# Tuning a nanobody against the MuSK Frizzled-like domain

The surface this nanobody covers is a patch of helices bordered by loops, with leucines and alanines at its center and polar side chains around them. It belongs to the Frizzled-like (FZ) domain of rat muscle, skeletal receptor tyrosine protein kinase, or MuSK. Every structure and change in binding described here is a computational prediction, not an experimental observation.

The target sequence: ESKGYCAQYRGEVCDAVLVKDSLVFFNTSYPDPEEAQELLIHTAWNELKAVSPLCRPAAEALLCNHLFQECSPGVLPTPMPICREYCLAVKELFCAKEWLAMEGKTHRGLYRSGMHFLPVPECSKLPSMHQDPTACTRL

The starting nanobody: EVQLVESGGGLVQPGGSLTLSCAASGFTFSDTNMAWYRQAPGKKRELVAFITTSGSTGYMDSVKGRFTISRDNAKNSVYLQMNSLRAEDTAVYYCAAHSDWFTADSWGQGTLVTVSS

The predicted pose of the binder on its target:
Amino acid sequence: ESKGYCAQYRGEVCDAVLVKDSLVFFNTSYPDPEEAQELLIHTAWNELKAVSPLCRPAAEALLCNHLFQECSPGVLPTPMPICREYCLAVKELFCAKEWLAMEGKTHRGLYRSGMHFLPVPECSKLPSMHQDPTACTRL
Amino acid sequence: EVQLVESGGGLVQPGGSLTLSCAASGFTFSDTNMAWYRQAPGKKRELVAFITTSGSTGYMDSVKGRFTISRDNAKNSVYLQMNSLRAEDTAVYYCAAHSDWFTADSWGQGTLVTVSS
């Protein structure tokens, strides 16, 4: 059970990627979630500098919106995931070369997806914008 | 089966140094991001340092400049060099493997570091 809060993004890495003044979700299972999530995105961002120029902007947008998900405030703050269709576009179109290079590694132990140079969530588990366009963030 | 075994904890005086080691097995270590976490009594487990497969590192502000994370893929090991230790660094330190970039999936048993006069 994830608990958290909605707040404006105040970090540096995703400043140019996230919608200005939007609320994003911070996970309070960390005592300082803004610092912890920023550390994680900063290290992931450095890995994205090694991917192709076709892939990088798409992967950056996916990464930032996956870690700093659009947040609906209220009684129970609720993060909104990225739509499946954008995840698939990154995987199959913009970063296809990088993804194919990493396919063999997804079968080794803990390594399911995302780490290789493409921190992409498992796209099949994300909501589809065609089924419910209000349930996920369109990129 | 994933196994992470920490070692190197102990009692150390303030200002002292200690090196923690974590031996990993049961997965492809070279393809896995690794981290150190710590948990002081009565507090939530917190991230301390993170190292990627390419060797990029990140540190929480409370330890930046004092702690160094490193890895040796030939030995399937990750290390935490702790310098200029302070009483607030007293905690159980856990090695963790991140199968997703942002999620620790596997944990060691922990090794206790006590910083005390």

Residues are numbered sequentially along each chain, not by an antibody scheme. At the start, the binder's third binding loop, CDR3, lays Trp101 and Phe102 on the helices, while CDR2 hydrogen-bonds to target Glu47. Binder framework residues Leu47 and Met60 rest against target Leu39. Each mutant is made from, and compared with, the best design so far, called the current lead.

1. Is Trp101Leu predicted to raise affinity? No, it lowers it, and the starting design stays. The CDR3 tryptophan spans target Thr43, Ala44, Glu47, Met115 and Pro119. With the smaller leucine, the binder cannot be placed reliably, so there are no new contacts to interpret.

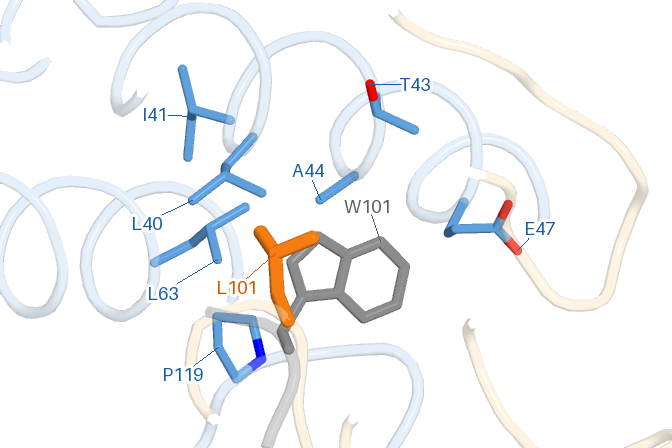
Trp101Leu with target Leu40, Ala44 and Pro119, showing the old side chain in gray, the new one in orange and target residues in blue. Dashes in these pictures mark polar contacts in a single prediction; some don't hold up in repeat predictions, and the text doesn't count them.

2. Which is predicted to bind more tightly, Asp31Gly or the current lead? Neither; they look equivalent, and the aspartate stays. CDR1 loses its salt bridge to target Arg108, but the binder shifts and picks up contacts with target Arg112 and Met115, which may compensate.

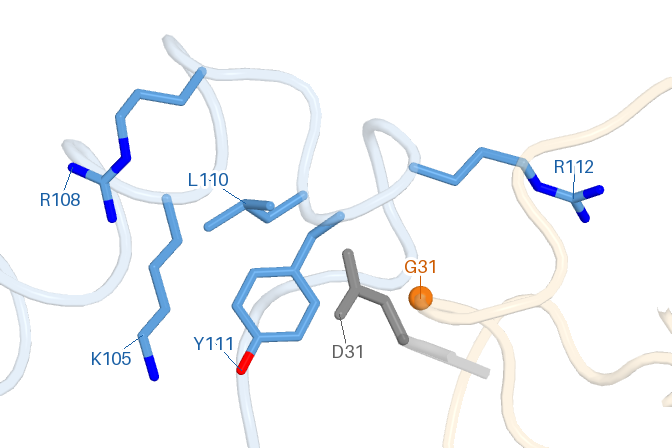
Asp31Gly with target Arg108, Leu110, Tyr111 and Arg112.

3. Is it true that Ser54Ala+Tyr59Val+Trp101Leu and the current lead are expected to bind about equally? No, the mutant is predicted to bind better and becomes the lead. In CDR2, Ala54 gives up a hydrogen bond to target Glu47, and position 59 still only grazes target Leu39. Binder Leu101 sits against target Leu40, Ala44 and Pro119, with a backbone-to-backbone hydrogen bond to that proline. Since this leucine fares worse alone, its effect seems to depend on one or both CDR2 replacements.

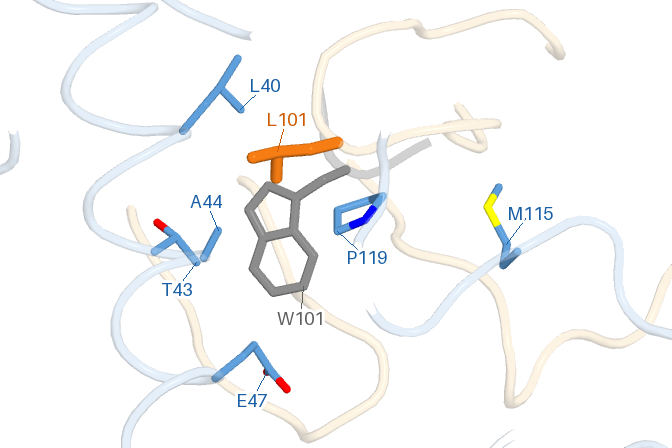
Trp101Leu with target Leu40, Ala44, Met115 and Pro119.

4. Does Phe102Ser improve predicted affinity? Yes, by a large margin, and it is carried forward. The CDR3 ring lies against target Leu40, His66 and Leu67, whereas serine hydrogen-bonds to His66. Binder Asp100 also gains a hydrogen bond to that histidine, and framework Tyr37 meets target Tyr30. A smaller side chain may let the loop settle more comfortably.

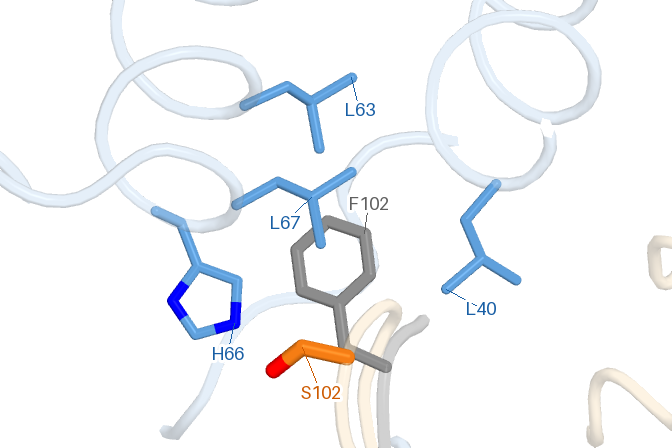
Phe102Ser with target Leu40, Leu63, His66 and Leu67.

5. Between Phe50His and the current lead, which is modelled as the tighter binder? They come out about level, so Phe50 remains. Either ring at this CDR2 position covers target Leu40 and Thr43. Histidine adds a hydrogen bond to the threonine, perhaps offset by lost packing elsewhere, including that of binder Tyr37 against target Tyr30.

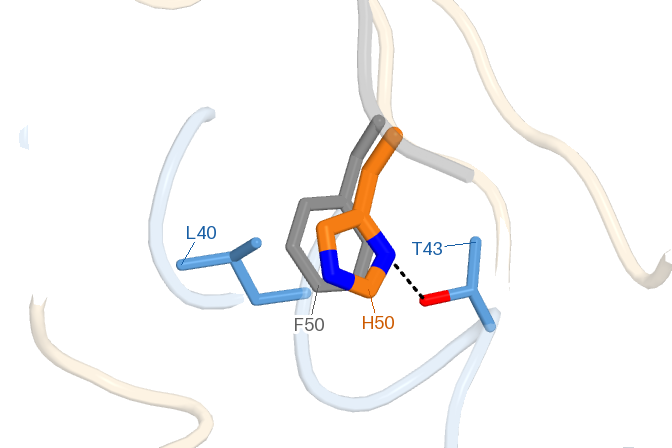
Phe50His with target Leu40 and Thr43.

6. Should we expect Val59Tyr to bind about as well as the current lead? No, it is predicted to bind worse, and valine stays. Both side chains merely brush target Leu39, so local contacts do not explain the difference. The effect may be indirect, as binder Tyr37 loses its packing on target Tyr30 and binder Ser102 its hydrogen bond to target His66.

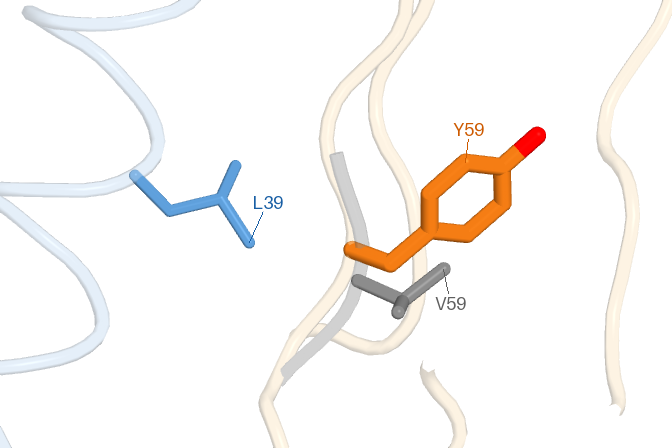
Val59Tyr with target Leu39.

7. Is Asp100Gly+Leu101Trp+Ser102Phe a predicted gain in affinity? No, it is a large loss, and the lead is unchanged. Both CDR3 hydrogen bonds to target His66 disappear, along with the backbone bond to target Pro119. The two aromatic rings find contacts on the helices, but the binder shifts. No single replacement can be blamed from this mutant alone.

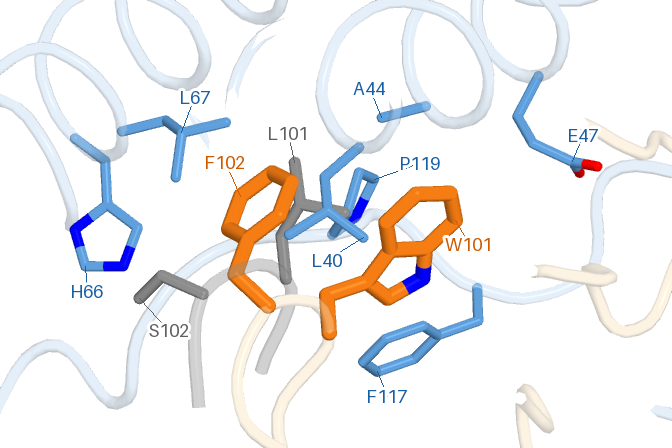
Leu101Trp and Ser102Phe with target Leu40, Ala44, His66 and Pro119.

8. Which has the stronger computed binding, Gly58Asp or the current lead? The lead does, by far, and keeps its place. The CDR2 glycine hardly reaches target Leu39 and Thr43, while aspartate presses on Leu39 and hydrogen-bonds to target His42. However, hydrogen bonds from binder Ser56 to target Glu47 and from binder Asp100 to target His66 are lost. Making room for a side chain here may disturb the wider interface.

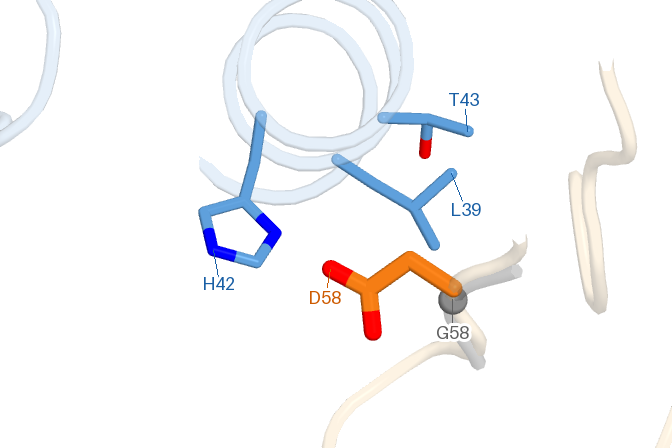
Gly58Asp with target Leu39, His42 and Thr43.

9. Is it true that Val59Tyr+Asp100Gly+Leu101Trp roughly matches the current lead in predicted binding? No, it is far worse and is set aside. It replaces the CDR3 residues that hold target His66 and Pro119, along with the valine favored in mutant 6. No dependable binding arrangement emerges, so the cost cannot be divided among them.

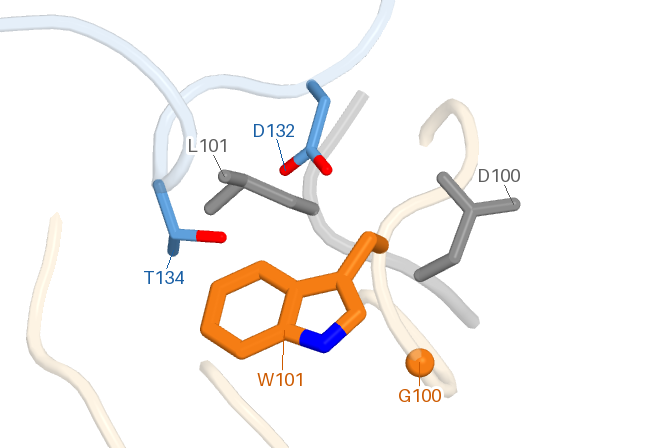
Leu101Trp and Asp100Gly with target Asp132 and Thr134, the old binder overlaid on the new pose.

10. Does Leu101Trp alone raise predicted affinity? No, it lowers it sharply, and leucine stays. Leucine fits among target Leu40, Ile41, Ala44, Leu67 and Pro119. Tryptophan leaves the two leucines and the isoleucine, hydrogen-bonding instead to the backbone of target Phe117 and Leu118 as the binder shifts. Set beside mutant 1, this suggests that the better residue here depends on the rest of the binder.

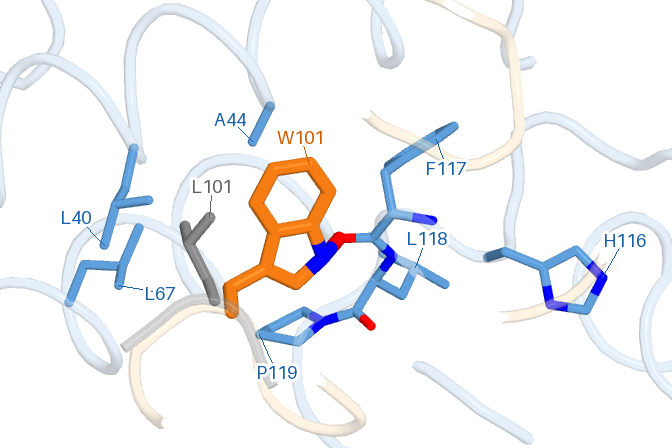
Leu101Trp with target Leu40, Leu67, Phe117, Leu118 and Pro119.

11. Which should bind more tightly, Ala54Gly+Ser99Ala+Leu101Trp or the current lead? The prediction strongly favors the lead, which stands. In a shifted pose, binder Ala99 gains a backbone hydrogen bond to target Ser113, and binder Gly54 makes little contact. Binder Trp101 retains only packing against target Ala44 and Pro119. Given mutant 10, the tryptophan could account for the loss, though the other replacements are not isolated.

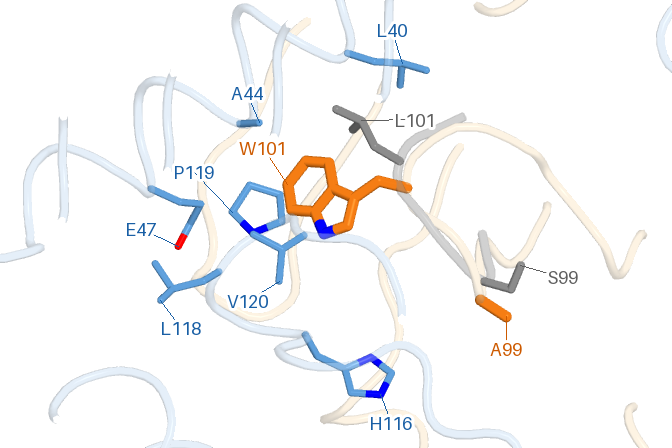
Leu101Trp and Ser99Ala with target Leu40, Ala44, His116 and Pro119.

12. Are Asn33Phe and the current lead predicted to bind about equally? Not quite; the mutant is slightly better and takes the lead. The CDR1 asparagine scarcely reaches target Pro119, whereas phenylalanine rests on both Pro119 and Ala44, a nonpolar pair suited to a ring. The gain may be small because binder Ser56 and Ser102 lose their hydrogen bonds to target Glu47 and His66, respectively.

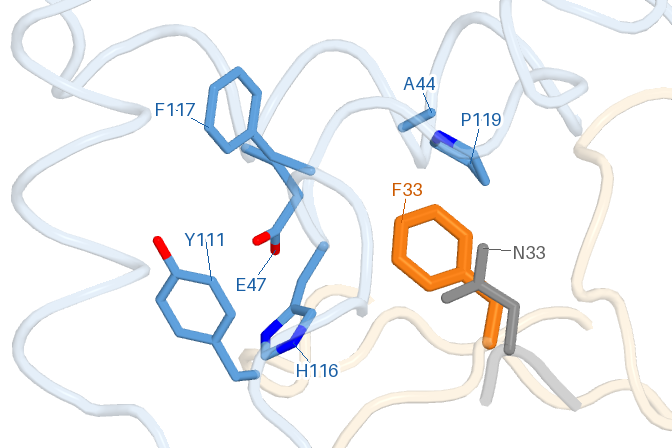
Asn33Phe with target Ala44, Glu47 and Pro119.

13. Does Gly58Trp bring a gain in computed affinity? No, it brings a steep drop, and glycine is kept. The mutant has no trustworthy placement on the target. With both aspartate and tryptophan faring badly, a reasonable inference is that space near target Leu39 and Thr43 is tight, or that the binder's backbone needs glycine here.

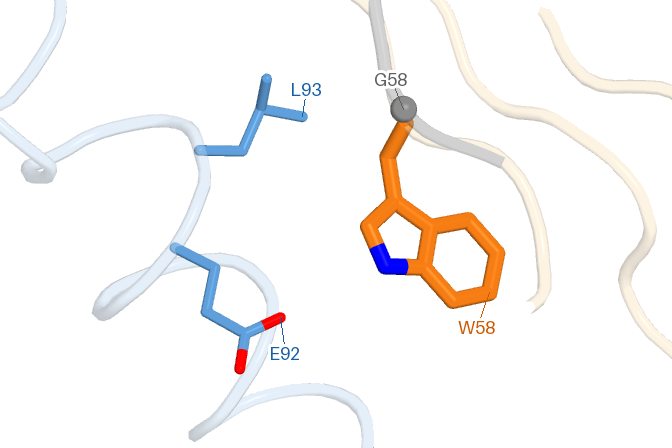
Gly58Trp with target Glu92 and Leu93, the old binder overlaid on the new pose.

14. Of Phe33Arg and the current lead, which is predicted to hold the target more tightly? The lead is, so phenylalanine stays. Arginine keeps contact with target Pro119 and forms a salt bridge with target Glu47, but leaves target Ala44. Binder Thr52 also loses its hydrogen bond to that glutamate, so the new charge pair seems to cost more than it returns.

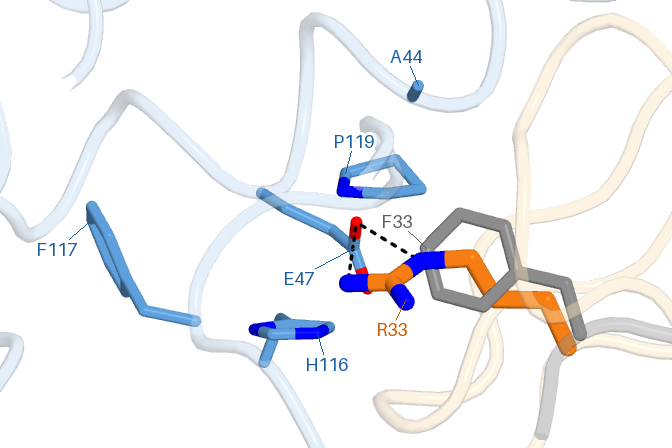
Phe33Arg with target Ala44, Glu47 and Pro119.

15. Is it true that Thr28Ala+Asp100Trp+Leu101Met is modelled to bind about as well as the current lead? No, it is far worse and is dropped. Thr28 in CDR1 has no lasting target contact, while binder Asp100 and Leu101 engage target His66 and the hydrophobic center. That makes the CDR3 replacements the likelier causes, but the pose is too uncertain to say more.

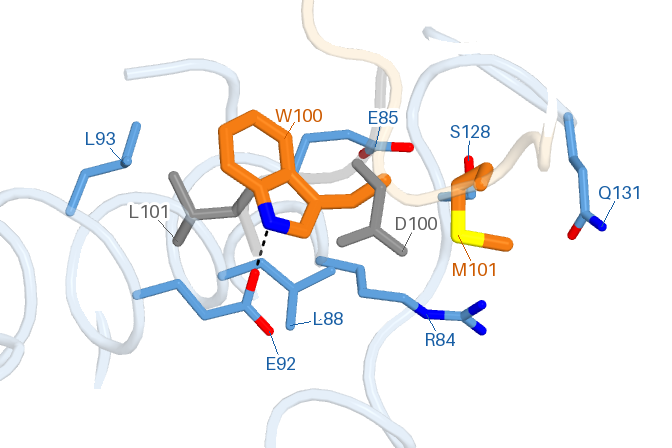
Leu101Met and Asp100Trp with target Arg84, Glu85 and Leu88, the old binder overlaid on the new pose.

16. Is Asp100Ile expected to increase affinity? No, predicted affinity falls a long way, and aspartate remains. Aspartate hydrogen-bonds to target His66 and lies against target Pro121. Isoleucine's nonpolar side chain cannot make that bond, a plausible reason for the loss, although there is no reliable pose to confirm it.

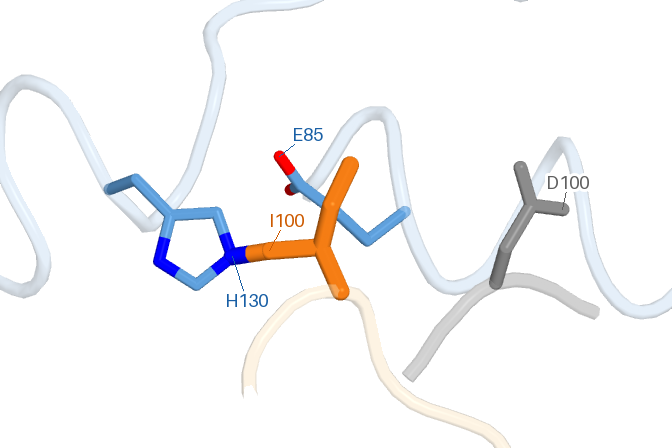
Asp100Ile with target Glu85 and His130, the old binder overlaid on the new pose.

17. Which is computed to bind more tightly, Leu101Phe or the current lead? The lead, by a wide margin, so leucine is retained. The mutant finds no convincing position on the target. Phenylalanine is also hydrophobic, so leucine's branched shape probably matters for the fit among target Leu40, Ile41, Ala44 and Leu67.

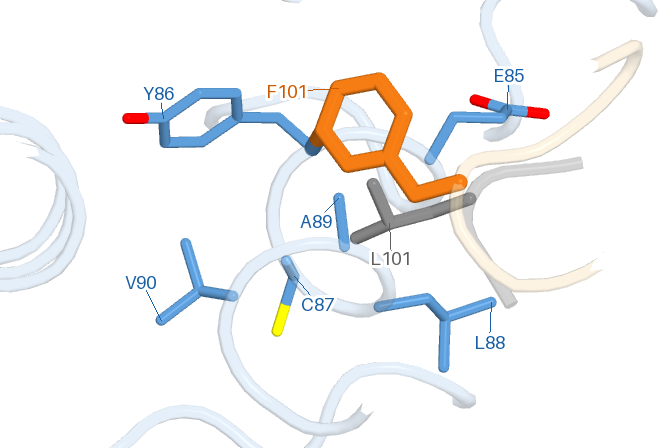
Leu101Phe with target Glu85, Tyr86 and Leu88, the old binder overlaid on the new pose.

The best design overall is mutant 12, which carries Asn33Phe+Ser54Ala+Tyr59Val+Trp101Leu+Phe102Ser. It is predicted to bind far better than the starting nanobody, and its interface is modelled with confidence.

Its sequence: EVQLVESGGGLVQPGGSLTLSCAASGFTFSDTFMAWYRQAPGKKRELVAFITTAGSTGVMDSVKGRFTISRDNAKNSVYLQMNSLRAEDTAVYYCAAHSDLSTADSWGQGTLVTVSS

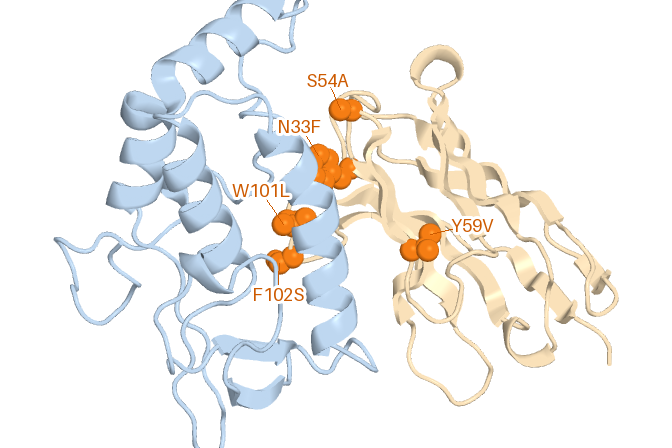
The whole final complex, with the target in pale blue, the binder in pale orange and side chains that differ from the start as orange spheres.

What does this target want from a binder? The predictions favor a closely fitted CDR3. Leu101 occupies the hydrophobic site around target Leu40, Ile41, Ala44 and Leu67 and pairs its backbone with target Pro119. Beside it, binder Asp100 hydrogen-bonds to target His66. Serine is much preferred to phenylalanine at binder position 102, perhaps for its size, since its own hydrogen bond does not persist.

Around that core, the predictions favor glycine at binder position 58, valine over tyrosine at 59 and, slightly, phenylalanine at 33. Either phenylalanine or histidine serves at 50. Binder Thr52 holds target Glu47, while framework Tyr37, Leu47 and Met60 together cover target Tyr30, Ala36 and Leu39, though none of these four binder positions is varied.

In this setting, the predictions argue against aromatic residues at binder positions 101 and 102, isoleucine at 100, aspartate or tryptophan at 58, and arginine at 33. They also suggest judging any new hydrogen bond or salt bridge by what it displaces elsewhere in the interface.